Mutations in a helical minibinder against a tetratricopeptide repeat protein

The surface covered by the binder was a mostly helical face of a tetratricopeptide repeat protein from Rhodobacterales, where aromatic and aliphatic side chains lay among polar and charged ones. The binder, a miniprotein of 83 residues, met this face with its first and third helices.

The target sequence was: MVSLIVAAFIYIPKYLDEEQRARDNSKGCKQYREFLQTAENWNKLGDTDQAKGVYNIAIDLFRKGKCTRIH

The starting binder sequence was: SRRIEIIRELLRNILRYIIIILFSEDISPITRRAIYIRIKALIERVERELRELEERGEGPEESSLLRENLSSLIRLVDILFDN

Predicted starting complex, target first:
Amino acid sequence: MVSLIVAAFIYIPKYLDEEQRARDNSKGCKQYREFLQTAENWNKLGDTDQAKGVYNIAIDLFRKGKCTRIH
Amino acid sequence: SRRIEIIRELLRNILRYIIIILFSEDISPITRRAIYIRIKALIERVERELRELEERGEGPEESSLLRENLSSLIRLVDILFDN
């Protein structure tokens, strides 16, 4: 019982971290990050309404890609 | 600049079509192809206007941001329409 608990403390966090990295490197999650930059570019252009629309696209990409890292 | 505003409006129209593709439930194949053709025509117009803006050197910061945004849109369109 103790050995299983120690193994769980070592291996479960490592497995979860590897799974998170794989999801965040997917094409959909890379596009999510691109569209975050696109939204910021619209903010720099002074078009905050358009930036909000692009953020909604980015959120959809995040959800569909099952991404874990928020930027 | 008037050219920058034209480019902004063209990009807004492309994004409206992308939103329709992403968030609408039942788009017929005929309608989907019509939207794709329209998006491609709008992209061609943006590229023409953006090249003119870049050649004139007008608003280099704005043109760089607009070019970046266009590149990201083209990549998304390619994926959405399986190119």
């Amino acid at each position: 019982m103790v050995s299983l608990i120690v193994a769980a403390f070592i291996y479960i966090p490592k497995y979860l971290d590897e799974e998170q990295r794989a999801r965040d490197n997917s094409k959909g999650c890379k596009q999510y990050r691109e569209f975050l930059q696109t939204a910021e570019n619209w903010n720099k252009l002074g078009d905050t309404d358009q930036a909000k629309g692009v953020y909604n696209i980015a959120i959809d990409l995040f959800r569909k890609g099952k991404c874990t890292r928020i930027h | 600049s008037r050219r920058i505003e034209i480019i902004r409006e063209l990009l807004r129209n492309i994004l409206r079509y992308i939103i329709i593709i992403l968030f609408s439930e039942d788009i017929s194949p005929i309608t989907r192809r019509a939207i794709y053709i329209r998006i491609k025509a709008l992209i061609e117009r943006v590229e023409r206007e953006l090249r003119e803006l870049e050649e004139r050197g007008e608003g280099p910061e704005e043109s760089s941001l607009l070019r970046e945004n266009l590149s990201s849109l083209i990549r998304l369109v390619d994926i959405l329409f399986d190119n």

Nothing was measured in a laboratory: every structure was predicted, and every effect was judged from the computed interface. Each candidate was made from, and compared with, the best design so far, called the parent.

The first candidate carried Arg8→Ile in binder helix 1, where the arginine had rested against target Trp42. Predicted binding was weaker, and the complex could not be modelled reliably. The shorter, branched isoleucine may have been unable to lie along the indole ring as arginine could.

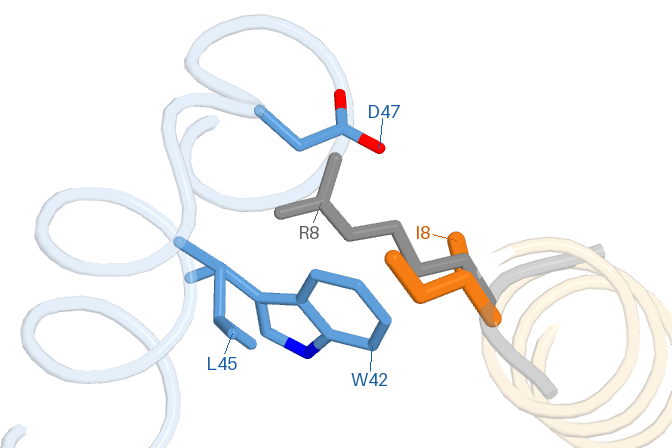
Arg8→Ile is shown with the old side chain in gray, the new one in orange, and target Trp42, Leu45 and Asp47 in blue. Only one of the repeated predictions is pictured each time, with dashes for its possible hydrogen bonds; the text counts only contacts that most of the models share.

In helix 3, Leu76→Phe enlarged a side chain that lay against target Phe35. The candidate scored about level with the parent and was not kept. Phenylalanine reached target Gln31 and Leu61 as well as Phe35, which suggested room for a ring but little benefit from one.

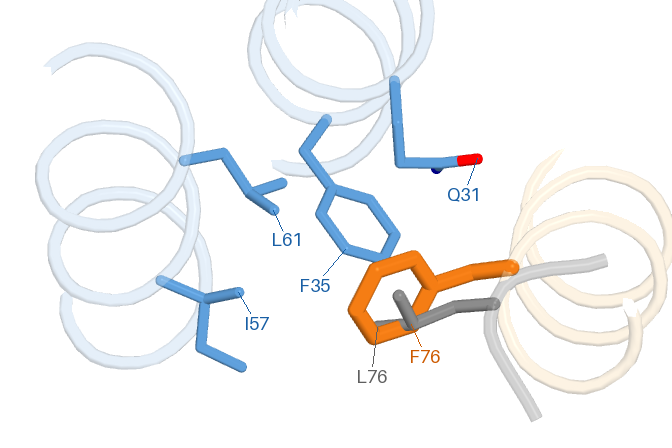
Leu76→Phe is shown with target Gln31, Phe35, Ile57 and Leu61.

Ser72→Arg altered a helix 3 residue that only grazed target Glu34, Phe35 and Thr38. The predicted effect was negative, and the binder's placement became uncertain. Although Glu34 offered an opposite charge, the space was probably too tight for arginine.

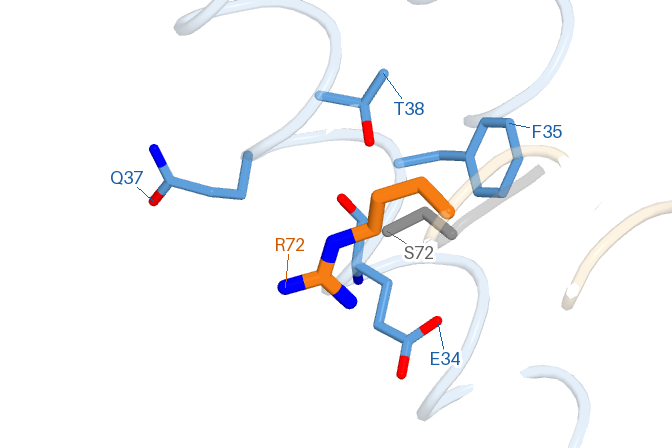
Ser72→Arg is overlaid on the parent's pose near target Glu34, Phe35 and Thr38.

The next candidate combined Arg12→Asn in helix 1 with Leu65→Phe in helix 3. Arg12 had formed a salt bridge with Asp47 in a target loop and touched target Gln50, while Leu65 had contacted target Asn41, Lys44 and Leu45. The pair scored far below the parent and gave no dependable structure. Either the lost charge or the added bulk could have been responsible.

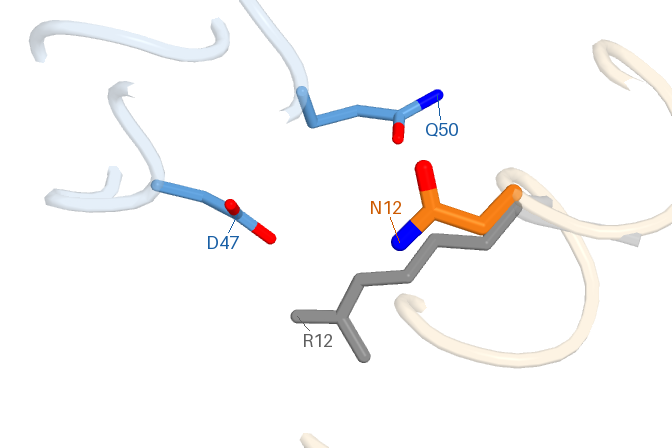
Arg12→Asn is overlaid on the parent's pose beside target Asp47 and Gln50.

Glu68→Leu and Asn69→Arg replaced helix 3 neighbours that both hydrogen-bonded to target Asn41, with Asn69 also touching target Thr38. Predicted binding was much weaker. The new contacts could not be assigned, but disturbing both polar partners of Asn41 while introducing a long side chain was a plausible cause.

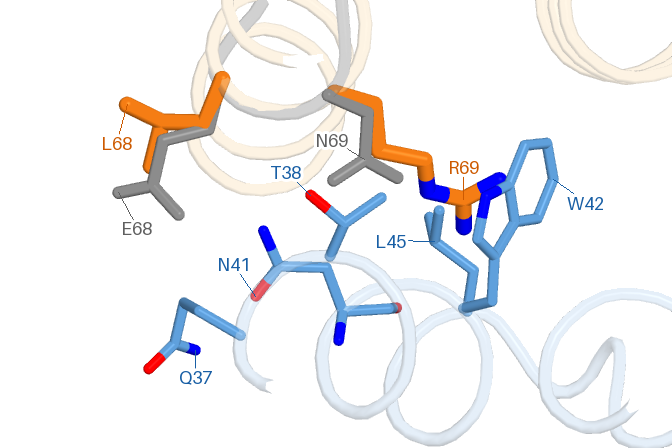
Glu68→Leu and Asn69→Arg are superimposed on the parent's pose near target Thr38, Asn41 and Trp42.

Arg75→Gln changed the helix 3 residue that formed a salt bridge with target Glu34. This candidate scored below the parent, with no trustworthy arrangement of the chains. Glutamine could donate hydrogen bonds but was shorter and neutral, so the loss of the ion pair probably mattered.

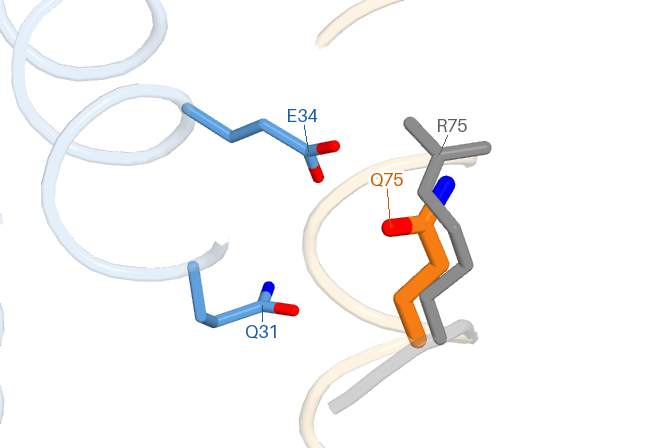
Arg75→Gln is shown with target Gln31 and Glu34.

Leu15→Met, at a helix 1 position against target Gln50 and Val54, was paired with Leu65→Tyr, against target Asn41, Lys44 and Leu45. The predicted effect was negative and the interface was poorly defined. The leucines may have fitted better than a flexible chain or a broad ring, though the two effects could not be separated.

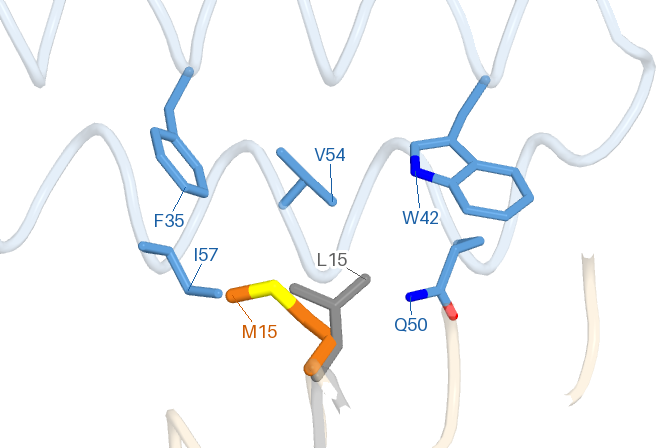
Leu15→Met is overlaid on the parent's pose near target Gln50, Val54 and Ile57.

Arg12→Met was tested alone, at the position that engaged target Asp47 and Gln50. Predicted binding was far weaker, and no reliable complex emerged. Because methionine preserved much of arginine's aliphatic length, the result pointed to the charged tip as the important part.

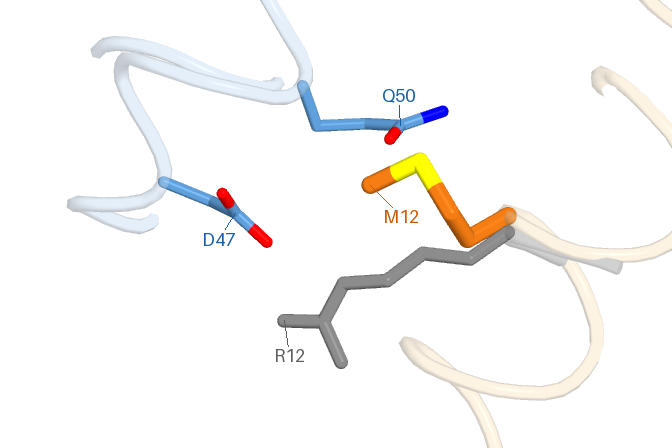
Arg12→Met is placed on the parent's pose beside target Asp47 and Gln50.

Leu65→Glu and Ser72→Asp put acids into helix 3, one where leucine had met target Asn41, Lys44 and Leu45, the other where serine had brushed Glu34, Phe35 and Thr38. The candidate scored far below the parent and could not be positioned with confidence. Glutamate may have spoiled the hydrophobic contact with Leu45, and aspartate may have been repelled by Glu34.

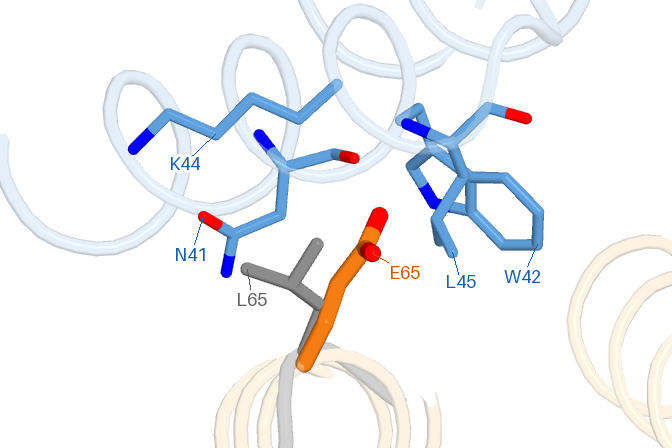
Leu65→Glu is overlaid on the parent's pose near target Asn41, Lys44 and Leu45.

Arg12→His and Leu76→Ile changed the partners of target Asp47 and Phe35, respectively. Predicted binding was weaker, and the contacts were left unresolved. A short, mostly neutral histidine was unlikely to maintain the salt bridge, while any cost of isoleucine's different branching remained unknown.

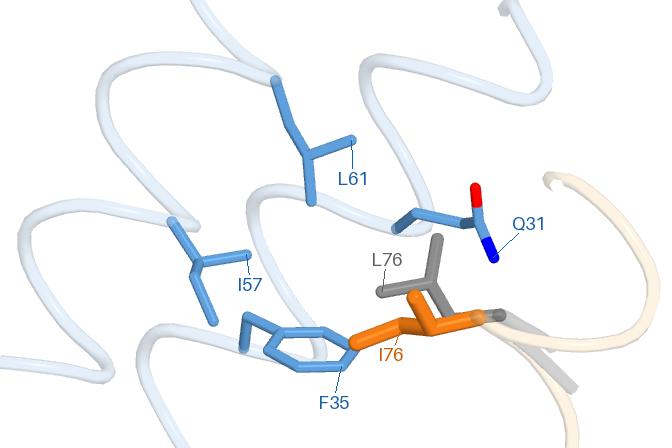
Leu76→Ile is superimposed on the parent's pose near target Gln31, Phe35 and Leu61.

Arg12→Leu again replaced the partner of target Asp47, this time alongside Glu68→Asp at the hydrogen bond to target Asn41. The pair scored below the parent, without a credible binding geometry. Leucine could form no ion pair, and the shorter acid may have fallen short of Asn41.

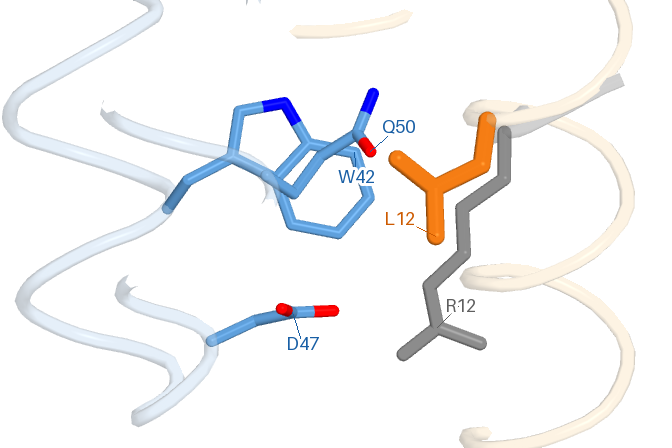
Arg12→Leu is overlaid on the parent's pose near target Trp42, Asp47 and Gln50.

Ser72→Ala removed the hydroxyl from the residue that skimmed target Glu34, Phe35 and Thr38. The candidate scored far above the starting design and became the parent. Alanine sat against Glu34 and Phe35. A small, nonpolar, helix-favoring residue apparently suited this close approach, consistent with the losses in the arginine and aspartate candidates.

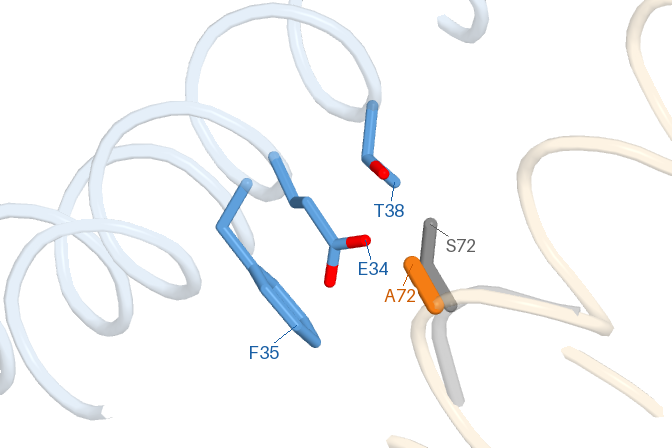
Ser72→Ala is shown with target Glu34, Phe35 and Thr38.

On this background, Phe23→Tyr changed a helix 1 contact with target Asp60, and Leu73→Ala a helix 3 contact with target Phe35. Predicted binding was essentially unchanged, and neither mutation was retained. Tyr23 still met Asp60, whereas Ala73 scarcely reached Phe35. Binder Leu15 lost contact with target Gln50 and Val54, and binder Leu22 left Ile57 but gained a backbone hydrogen bond to Lys64. Such gains and losses may have cancelled.

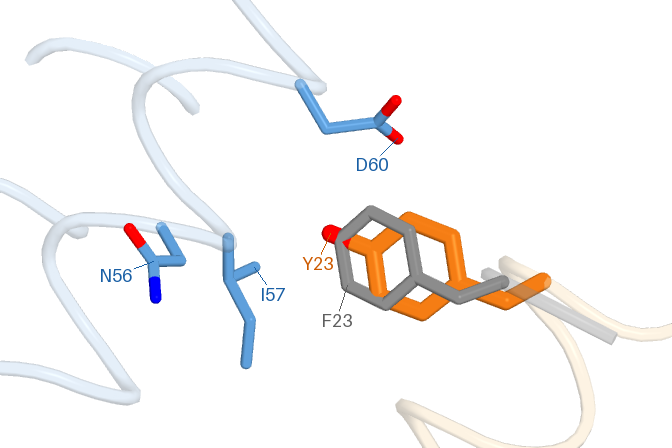
Phe23→Tyr is shown with target Asn56, Ile57 and Asp60.

Asn69→Thr, at the contact with target Thr38 and Asn41, was combined with Leu76→Glu, at the contact with target Phe35. The predicted effect was strongly negative, and the modelled complex was unreliable. A carboxylate against the nonpolar ring was a likely cost, although threonine, which tends to favor helices poorly, could have contributed.

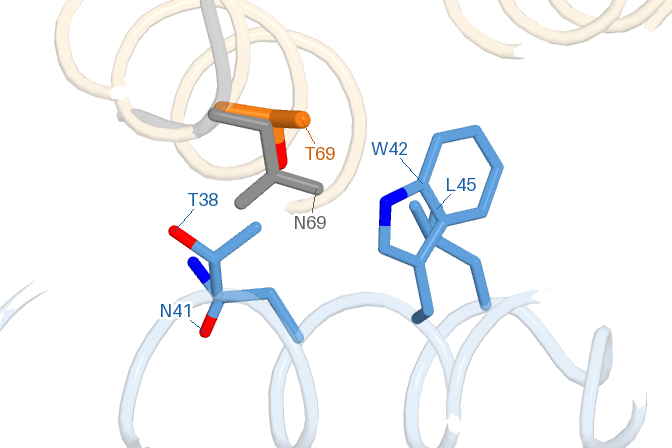
Asn69→Thr is placed on the parent's pose near target Thr38, Asn41 and Trp42.

Ile19→Thr and Ile79→Tyr replaced a helix 1 residue lying on target Ile57 and a helix 3 residue lying on target Lys27 and Gln31. Predicted binding was stronger, and both mutations were carried forward. Thr19 made only marginal contact with Ile57, while Tyr79 kept the earlier partners and added target Gly28. Binder Leu76 also gained contact and a backbone hydrogen bond with Gln31, though Ala72 drew away from Phe35. The ring may have covered the shallow surface over the glycine, but neither mutation was tested alone.

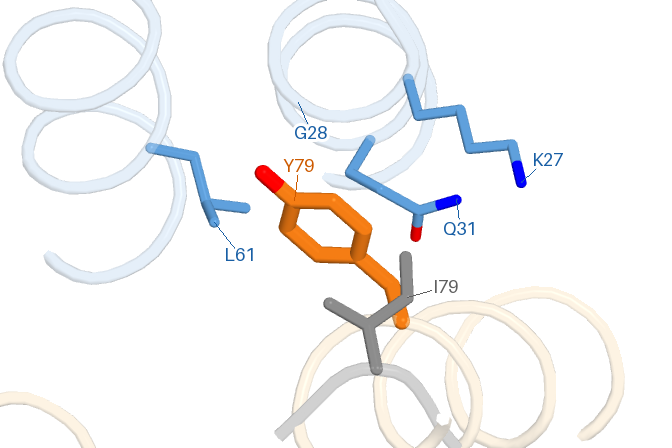
Ile79→Tyr is shown with target Lys27, Gly28, Gln31 and Leu61.

Leu22→Val was then combined with Leu73→Tyr. In the parent, Leu22 in helix 1 had touched target Ile57 and made a backbone hydrogen bond to Lys64, while Leu73 only just reached target Phe35. The candidate scored above the parent and replaced it. Val22 kept the backbone bond and now rested on target Asp60. Tyr73 lay among target Phe35, Trp42 and Val54 and hydrogen-bonded to Trp42 and Gln50. Tyrosine plausibly filled an underused hollow while satisfying its polar edge, although the share due to valine was not isolated.

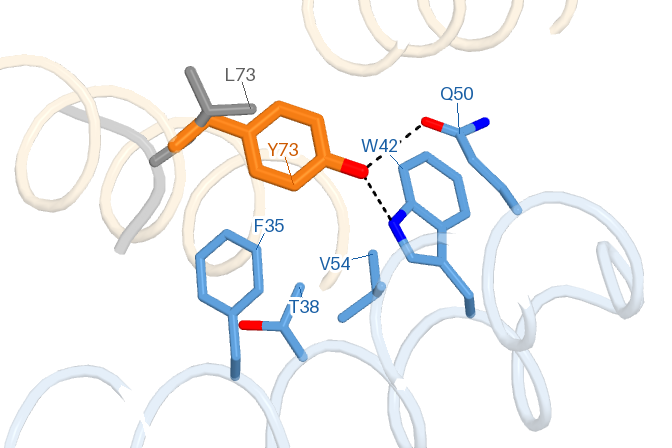
Leu73→Tyr is shown with target Phe35, Trp42, Gln50 and Val54.

Phe23→Val and Asn69→Ala shortened one side chain that contacted target Ile57 and Asp60 and another that contacted target Thr38, Asn41 and Trp42. The predicted effect was about neutral, so the parent was retained. Val23 had no persistent partner, and Ala69 touched only Trp42, giving up the hydrogen bond to Asn41. The contacts did not explain why these losses cost so little.

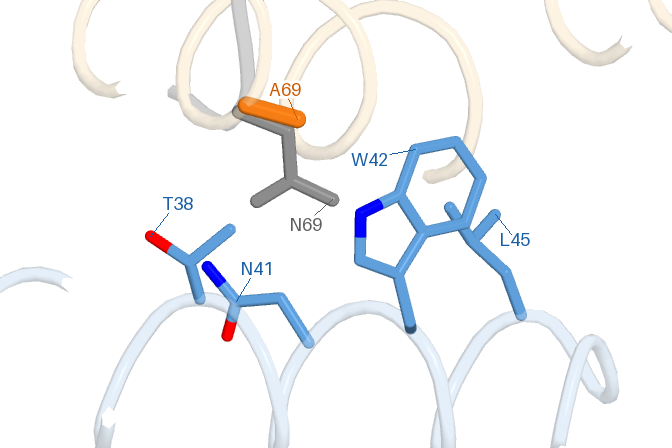
Asn69→Ala is shown with target Thr38, Asn41, Trp42 and Leu45.

The best design overall carried Ile19→Thr, Leu22→Val, Ser72→Ala, Leu73→Tyr and Ile79→Tyr. It scored far above the starting design, and its interface was predicted with confidence.

Its sequence was: SRRIEIIRELLRNILRYITIIVFSEDISPITRRAIYIRIKALIERVERELRELEERGEGPEESSLLRENLSAYIRLVDYLFDN

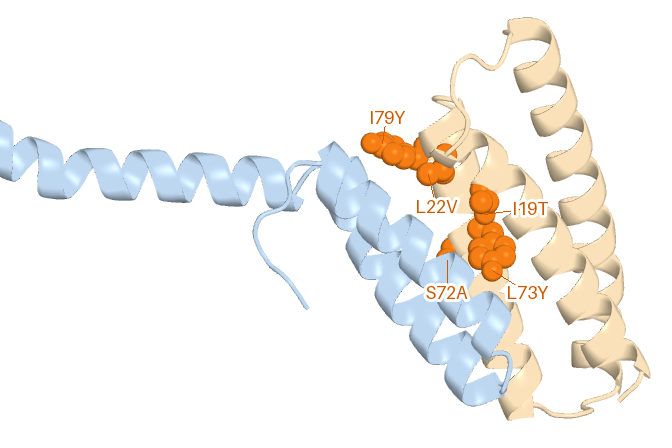
The final complex is shown with the target in pale blue, the binder in pale orange, and side chains that differ from the start as orange spheres.

Taken together, the predictions favored a binder that covered the target's hydrophobic residues and flanked them with arginines. Single mutations supported arginine at binder positions 8, 12 and 75: in the final model Arg8 lay on target Trp42, Arg8 and Arg12 paired with Asp47, and Arg75 paired with Glu34. Position 72 was best served by a small nonpolar side chain. Leucine remained the preferred choice at 15 and 65, though alternatives were tried only in pairs, and position 76 accepted leucine or phenylalanine against target Phe35. Tyrosines at 73, reaching target Trp42 and Gln50, and at 79, covering target Gly28, each belonged to a favorable pair. Positions 23 and 69 tolerated being trimmed together to valine and alanine. The predictions disfavored removing any of the three arginines or placing a bulky charged residue at 72 and, less certainly, putting acids at 65, 72 or 76, putting rings at 65, or replacing Glu68.